User: A glutamine stands among nonpolar side chains on the strands of my target, a DUF11 domain-containing protein from Roseateles. What suits a helical minibinder lying across it?

Target: MALTACGGGGGGGGEVTPPPPPPPTPAPDLMVTMSLPDAQVPSGYTQTMATIKLRNVGKGVATTTDVNIVADALLEGMKVVNCQSDNAGTACPATGSRMTVSNLQPGATLTFDVTGTVKLGTSGTVNLEASATTGTGTQLSSSKMGVGFKAYSADVAVQATGPSSAVPAGGSFEYVVTVSNKGPDAAKDVLIANQLVSSPSENAAILGIMSCSASGGAVCPSDLKPVGMTVASLPKDGSLVFRLPYSFAPGQRAGLVFEAAVRARGDSDSSNDRALLMTP

Starting binder: MTEKEVLEKAIRYVARANIEYILFHMEKPEDGEDPDEEDYEKIVKIRLEALRMLIDELEKLNQ

Predicted structure:
């Protein structure tokens, strides 16, 4: 490679000196990062698991960048969505677990969301890895980041007892509702509903003062009502017992249907989350 | 099935549908606004009325 020197000062006339070598071609420099919007995720619930950023922190354009996103088999139905670019010179690719990014400009960042559903019943770490590679030889750049996000699984259950035979007019009766969690993890934001329906009069059964007792580290809700209670956390082997005392209005009686139900994200067994009692 | 058994089964289905709807309404979506409150109250009321009618018919059979 000949580069004519600008040196006329002391040189021998008439000779052309070789030019200095060209400066190195600016190179891409990939950086993959990943963030987890939630510290833990419920198993069996579809949500965003991670946000991935691909940035070129080098001074050269990454002409063709291959991006590969690999998830644990426990993450089902994985999708890569919501691509955004902060640079007009770099467009978002067609998104998927394997993507090709054209012309990732120096300083440009692409942001992607990874969505999916952790397999129902999973308790533990679920792994996710993103990698990107561009160039060859001296222009080769690659970056990889793996994360383990935590999935939780619970088994919330409800049982109920109540009057086994018809209650006389004006009589008193009680429903006892037990809400529990078999685990393996604590249940979060447990929703509880209890509903008594009476006929022929909807006002025949009058609710007295409810009570709640807790065991196994459980905490009773502060606002006791038959419908619309939320329990922030119900530990493994924790239990809540609600007592709903009723009486018939004076001179009245009715047929009774009582139902108790619970719901929580990450509940692995829906067969035990309802109880229904009928009393003539 | 007897008439009593049919009524008991109908009661179980309507009661289940209503309490599941109540629980669904209690669960706040990650990104969503509240569901239509007017439609929620109307649907729950209709289901409670249906339950009372079914219970009343069952009570007539128990007499």
């Amino acid at each position: 490679m000949a580069l004519t020197a600008c040196g006329g000062g002391g040189g021998g006339g008439g000779e052309v000196t070789p030019p200095p070598p060209p400066p190195p071609t600016p190179a891409p420099d990939l950086m993959v990062t990943m963030s987890l919007p939630d510290a833990q995720v419920p198993s069996g619930y579809t949500q965003t698991m991670a946000t991935i950023k691909l940035r070129n922190v080098g001074k050269g354009v990454a002409t063709t960048t291959d991006v590969n996103i690999v998830a644990d088999a426990l993450l089902e139905g994985m999708k890569v969505v919501n691509c955004q670019s902060d640079n007009a010179g770099t467009a978002c690719p067609a998104t998927g677990s394997r993507m090709t990014v054209s012309n990732l400009q120096p300083g440009a960042t692409l942001t992607f969301d990874v969505t999916g559903t952790v397999k129902l019943g999973t308790s533990g770490t679920v792994n996710l890895e993103a990698s990107a590679t561009t160039g060859t030889g001296t222009q080769l750049s690659s970056s990889k980041m793996g994360v383990g996000f935590k999935a939780y699984s619970a088994d919330v259950a409800v049982q109920a007892t109540g009057p086994s035979s018809a209650v006389p007019a004006g009589g008193s009766f009680e429903y006892v509702v037990t809400v529990s969690n078999k685990g393996p993890d604590a249940a979060k934001d447990v929703l509880i509903a209890n509903q008594l329906v009476s006929s022929p009069s909807e006002n025949a059964a009058i609710l007295g003062i409810m009570s709640c007792s807790a065991s196994g580290g459980a905490v009773c809700p502060s606002d006791l009502k038959p419908v619309g209670m939320t329990v922030a956390s119900l530990p493994k082997d924790g239990s809540l017992v609600f007592r709903l005392p009723y009486s018939f209005a004076p001179g009245q009686r009715a047929g009774l249907v009582f139902e108790a139900a619970v719901r929580a994200r990450g509940d692995s067994d829906s067969s035990n989350d309802r109880a229904l009692l009928m009393t003539p | 099935m007897t008439e009593k058994e049919v009524l008991e089964k109908a009661i179980r289905y309507v009661a289940r549908a209503n309490i599941e709807y109540i629980l669904f309404h209690m669960e706040k979506p990650e990104d969503g606004e509240d569901p239509d409150e007017e439609d929620y109250e109307k649907i729950v009321k209709i289901r409670l009325e249906a339950l009372r009618m079914l219970i009343d018919e069952l009570e007539k059979l128990n007499q």

Model: Every gain or loss in binding here is a computed prediction, as is every structure, with no measurement to confirm it. That glutamine, target Q195, meets binder N18 on helix 1 and L48 on helix 2. The starting binder is our first working design, against which variants are compared until one replaces it.

User: What does N18P+I55R+E59S do to the binder?

Model: N18 hydrogen-bonds to target Q195. On helix 2, I55 rests on target V197, S199, G255 and V257, while E59 pairs with target R253. Predicted affinity falls sharply, leaving no reliable pose. Proline may distort the helix, and arginine may suit the valines poorly.

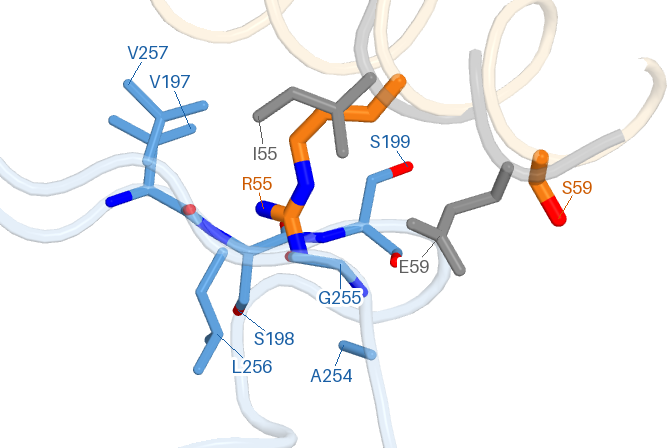
I55R and E59S near target V197, G255 and V257, with old side chains gray, new ones orange and target residues blue. Only one of the repeated predictions is pictured each time, with dashes for its possible hydrogen bonds; the text counts only contacts that most of the models share.

User: And E8D+R12M?

Model: Early in helix 1, both original residues lie against target M278, and R12 also reaches L276. Computed binding goes far down, and the binder's placement becomes uncertain. Aspartate's shorter reach and weaker helix preference could contribute.

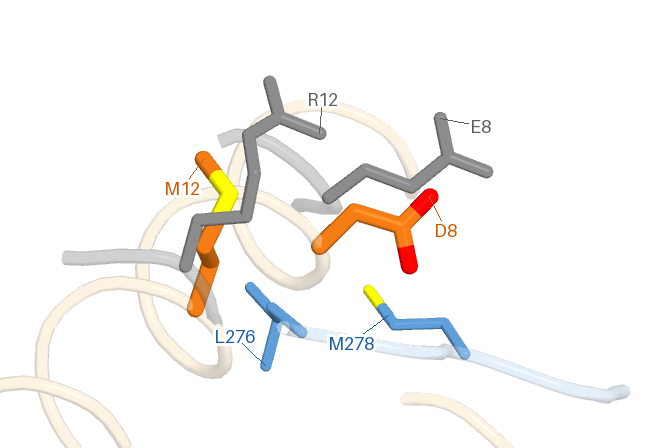
E8D and R12M beside target L276 and M278.

User: What about R16K+E30H?

Model: On helix 1, R16 makes a backbone hydrogen bond with target E259 and sits against the like-charged R274; E30 touches target Y45. Predicted affinity rises, making this the working design. K16 remains against R274, H30 grazes target R265, and binder L23 gains target V262. Lysine may fit beside R274 more easily, though the charges still repel and neither edit is isolated.

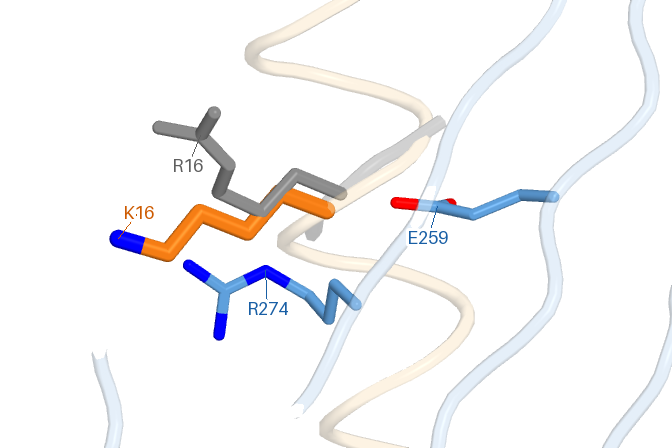
R16K with target E259 and R274.

User: How does A15K+I19H+E27W fare?

Model: Along helix 1, A15 brushes target E259 and L276, and I19 covers target A193 and E259 through A261. E27 touches target L191 and forms salt bridges with R263 and R265. Predicted affinity falls steeply, with no dependable pose. Putting polar histidine over the alanines and removing the salt bridges are both plausible costs.

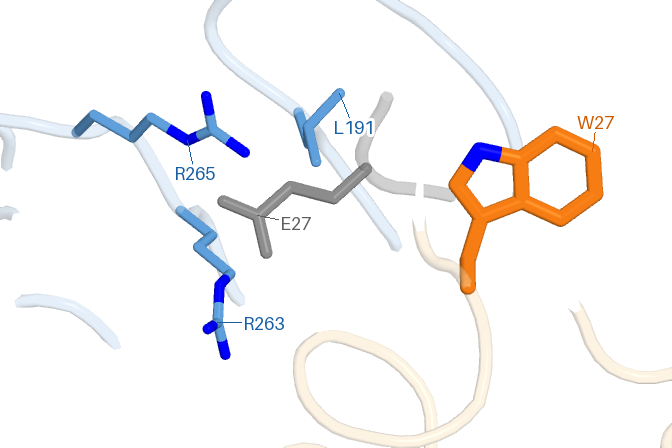
E27W with target L191, R263 and R265.

User: What happens with I22Q+F24E?

Model: These helix 1 residues make only light contact, I22 with target A193, Q195 and V227, and F24 with target R263. Computed binding is about the same, so the working design stays. The new side chains remain marginal, perhaps explaining the tolerance. Binder N18 loses its hydrogen bond, E20 its salt bridge to target R274, and I19 its contact with target A260, without evident net cost.

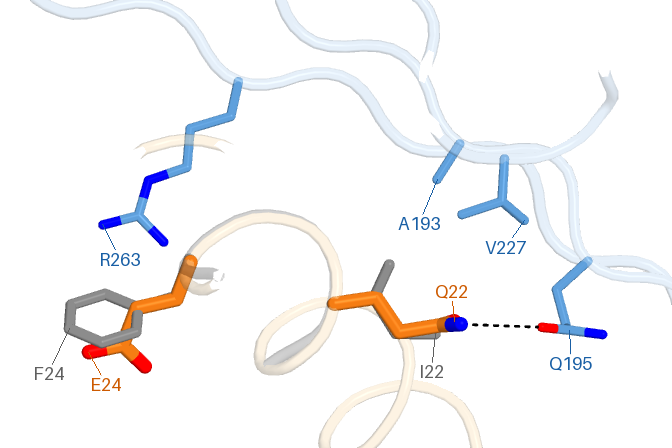
I22Q and F24E near target A193, Q195, V227 and R263.

User: And I19F+E27V+I55R?

Model: I19 covers the target's alanine patch, E27 pairs with its arginines, and I55 meets its valines. Computed binding goes down heavily, and no clear pose emerges. Added bulk, lost charge pairing and a charge on nonpolar surface could each be responsible.

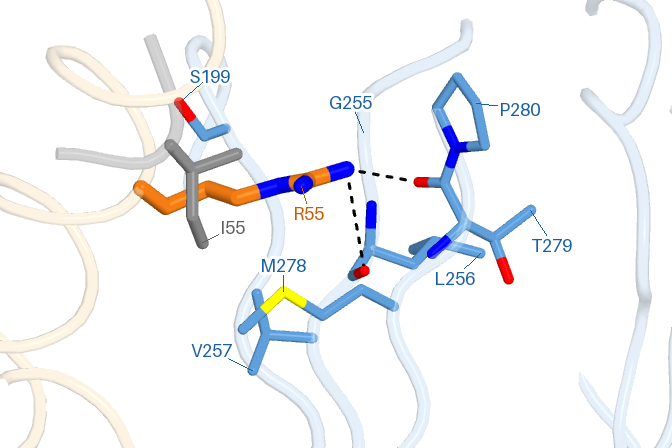
I55R among target S199, G255, V257 and M278.

User: What of A15L+E27T+L51F?

Model: A15 sits close to target E259 and L276, E27 holds its salt bridges, and L51 on helix 2 contacts target V197. There is a large fall in predicted affinity, without a trustworthy pose. Larger residues at 15 and 51 may hold the helices off the strands, and threonine cannot replace glutamate's charge.

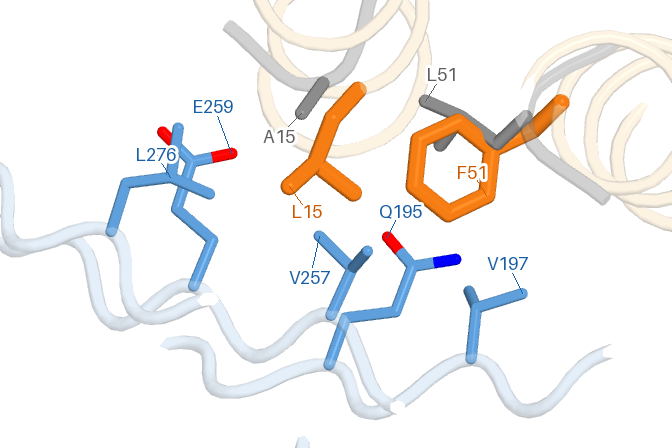
A15L and L51F near target V197, V257, E259 and L276.

User: Suppose the variant is I19F+L23Y+L48Y?

Model: I19 and L23, a helical turn apart, share target A193 and A261, with L23 extending to L191 and R263. L48 leans on target Q195. Predicted affinity falls a long way, and the complex is unresolved. Aromatic rings may be too bulky where the aliphatic side chains fit closely.

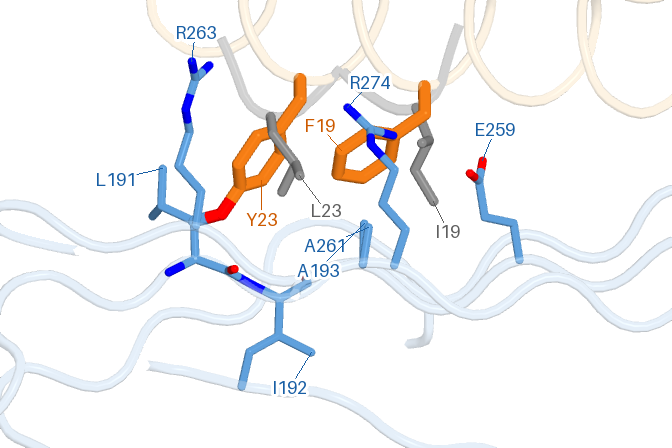
I19F and L23Y over target L191, A193, A261 and R263.

User: How about K16S+L58P+N62Q?

Model: K16 lies against target R274; late in helix 2, L58 and N62 skim target M278 and P280 respectively. Computed binding goes down sharply, with no settled placement. Proline may break helix 2, although losing lysine's packing could also matter.

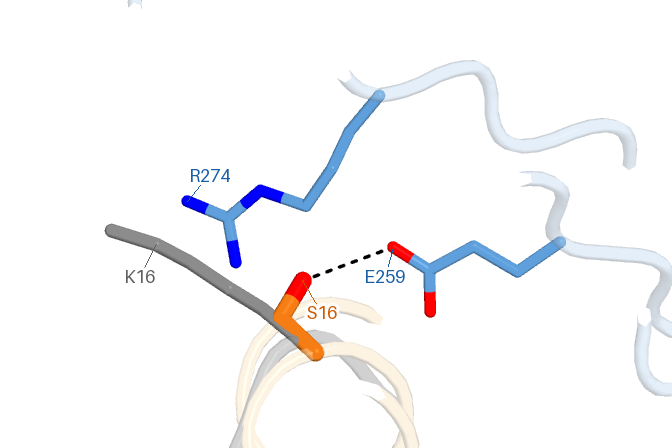
K16S beside target E259 and R274.

User: And N18L+I19H?

Model: N18 bonds to target Q195, next to I19 on the alanine patch. Predicted affinity falls greatly, and new contacts cannot be assigned. Since I22Q+F24E loses that hydrogen bond without a net penalty, disturbed packing at 19 seems the likelier cause.

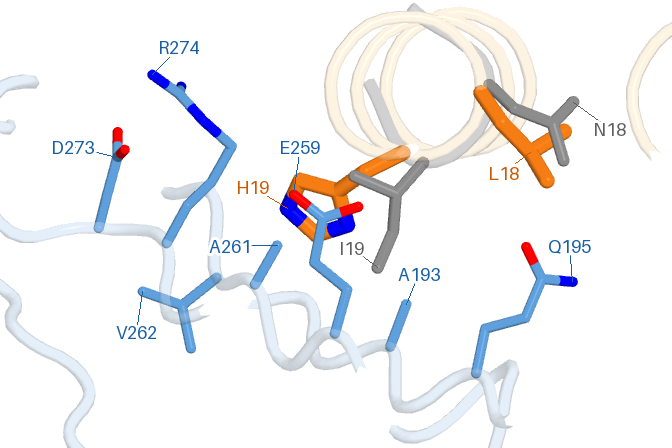
N18L and I19H near target A193, Q195, E259 and A261.

User: What does A15Y+R52H give?

Model: A15 lightly touches target E259 and L276. On helix 2, R52 has a backbone hydrogen bond with target S199 and a salt bridge with E202. Computed binding goes far down, leaving the pose in doubt. Tyrosine probably lacks room, and the mostly neutral histidine is a poor partner for E202.

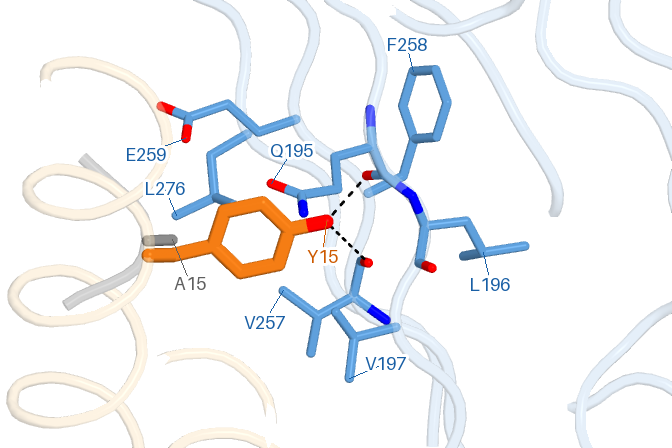
A15Y among target Q195, V257, E259 and L276.

User: What about I11V+F24I+R52Y?

Model: I11 on helix 1 nestles against target V257 and M278, F24 grazes target R263, and R52 pairs with target E202. A steep fall in predicted affinity follows, with no reliable complex. Valine may leave a gap, and tyrosine cannot keep the salt bridge.

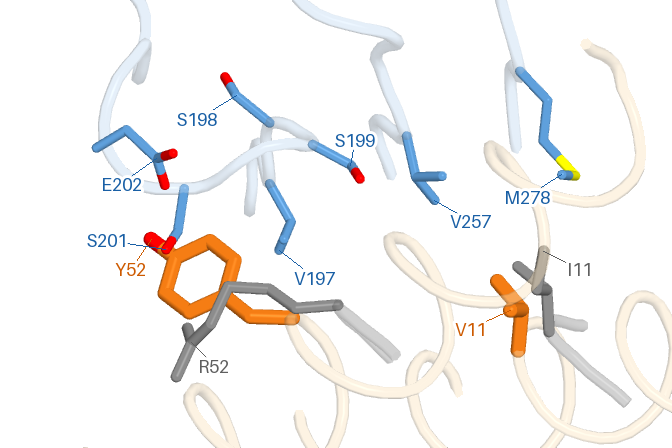
I11V and R52Y with target S199, E202, V257 and M278.

User: And F24L+L48M?

Model: F24 is at the fringe by target R263, and L48 rests on target Q195. Predicted affinity holds about level, and neither edit is kept. L24 still only brushes R263, while M48 reaches both Q195 and target V197. Both swaps preserve nonpolar character, which may be why little changes.

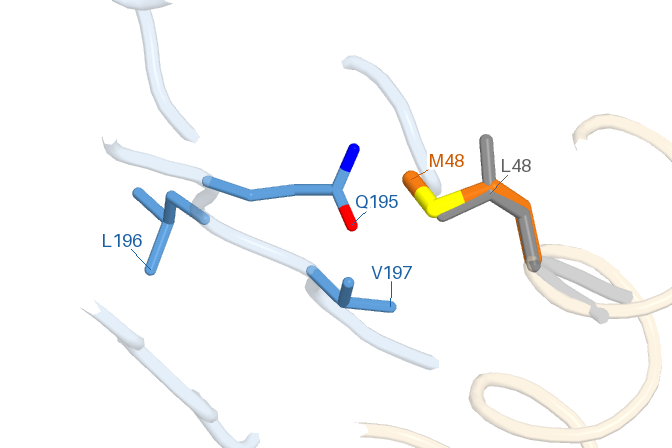
L48M beside target Q195, L196 and V197.

User: How does K28L+P29V+D56A do?

Model: Near the end of helix 1, K28 skims target R265 and P29 has no lasting contact. D56 on helix 2 brushes target S199 and P200. Computed binding goes up, and this becomes the working design. L28 and V29 make no stable contact, and A56 stays marginal. However, binder H30 now hydrogen-bonds to target D189, and binder D31 forms a salt bridge with R265. The edits may reshape the helix end so that these neighbors engage, though none can be credited alone.

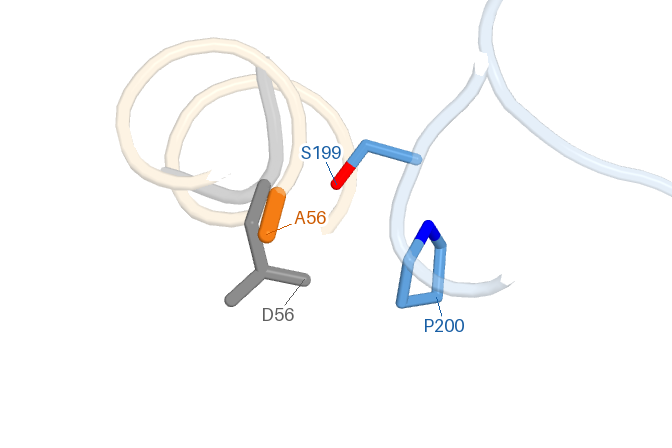
D56A near target S199 and P200.

User: What happens with F24D+E27Q+L48H?

Model: F24 grazes target R263, E27 pairs with target R263 and R265, and L48 contacts target Q195. Computed binding hardly moves, so the working design stands. Q27 keeps its packing against target L191 and R265 but loses the salt bridges. D24 picks one up with R263, while H48 hydrogen-bonds to Q195 and touches target V197. The gains may offset the losses.

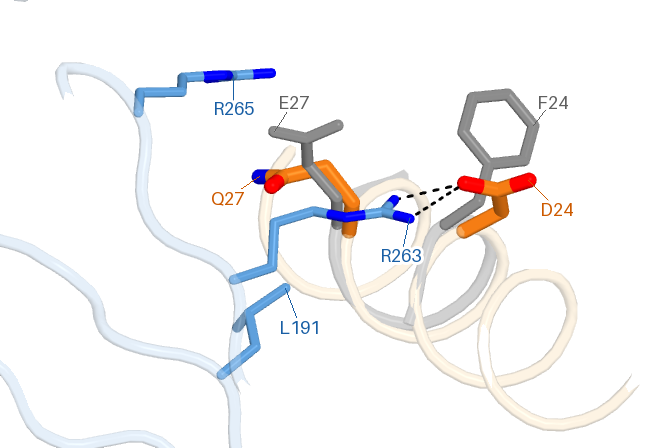
F24D and E27Q with target L191, R263 and R265.

User: And A15S+E20F+R47L?

Model: A15 lies near target E259 and L276, E20 on the same helix now just brushes target R274, and R47 on helix 2 has no regular partner. Predicted affinity is essentially unchanged, and the edits are not carried forward. S15 hydrogen-bonds to E259, F20 and L47 make no lasting contact, and binder L48 loses target Q195. Serine is probably small enough for the space at 15.

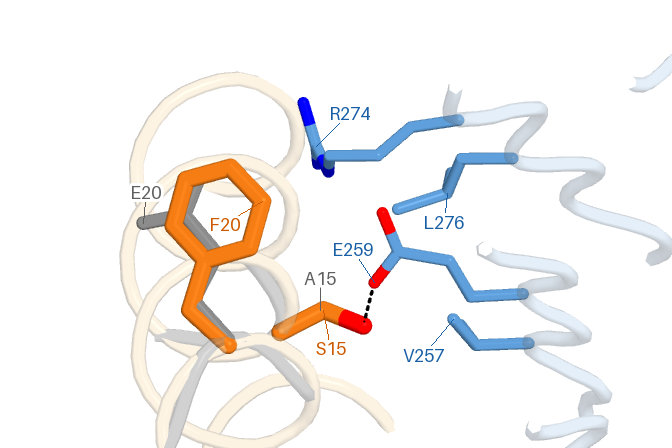
A15S and E20F near target E259, R274 and L276.

User: What about N18F+L51D?

Model: N18 bonds to target Q195, and L51 covers target V197. Computed binding goes down a great deal, with no credible pose. Burying aspartate against valine is probably costly, and phenylalanine may crowd the glutamine.

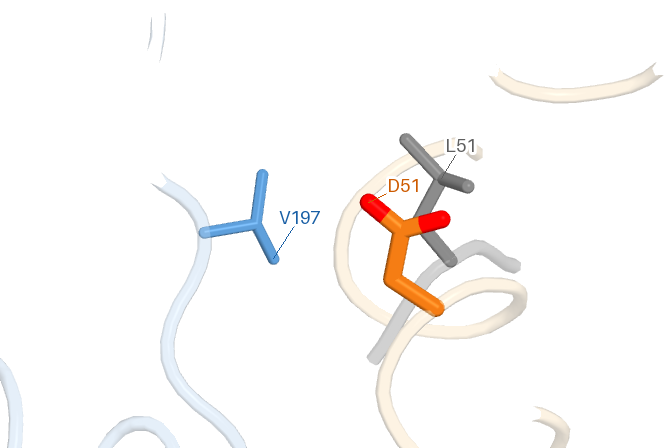
L51D beside target V197.

User: Which design comes out best?

Model: The one carrying R16K+E30H and K28L+P29V+D56A. Its predicted affinity rises far above that of the start, and its interface is modelled with confidence.

Its sequence: MTEKEVLEKAIRYVAKANIEYILFHMELVHDGEDPDEEDYEKIVKIRLEALRMLIAELEKLNQ

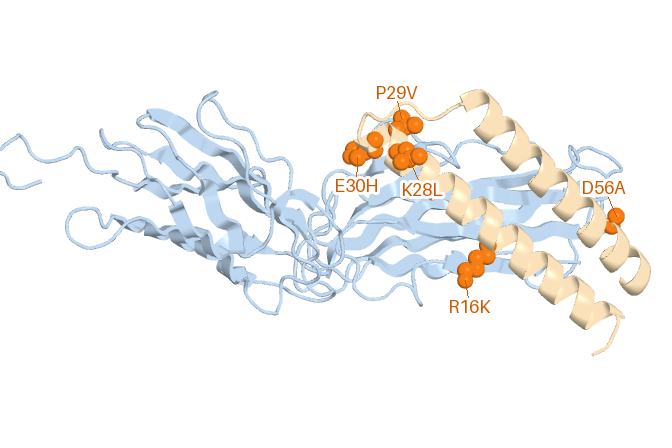
The whole final complex, with the target pale blue, the binder pale orange and side chains that differ from the start as orange spheres.

User: So what does this target want from a binder?

Model: The predictions favor an aliphatic core: binder I19 and L23 over target A193 and A261, with I11, L51 and I55 across target V197, V257 and M278. Binder position 15 appears to need something small, such as alanine or serine. N18 suits target Q195, although its hydrogen bond seems dispensable.

Around that core, they favor complementary polar partners: binder E27 and D31 at the target's R263 and R265 patch, H30 by target D189, R52 by target E202, and E59 by target R253. Binder positions 20, 22, 24, 47 and 48 tolerate some change, and glutamine is accepted at 27 alongside D24 and H48.

They disfavor bulk at 15, aromatic rings or charges in the aliphatic core, prolines within the contacting helices, and replacing R52. Because every variant combines edits, each of these preferences remains an inference.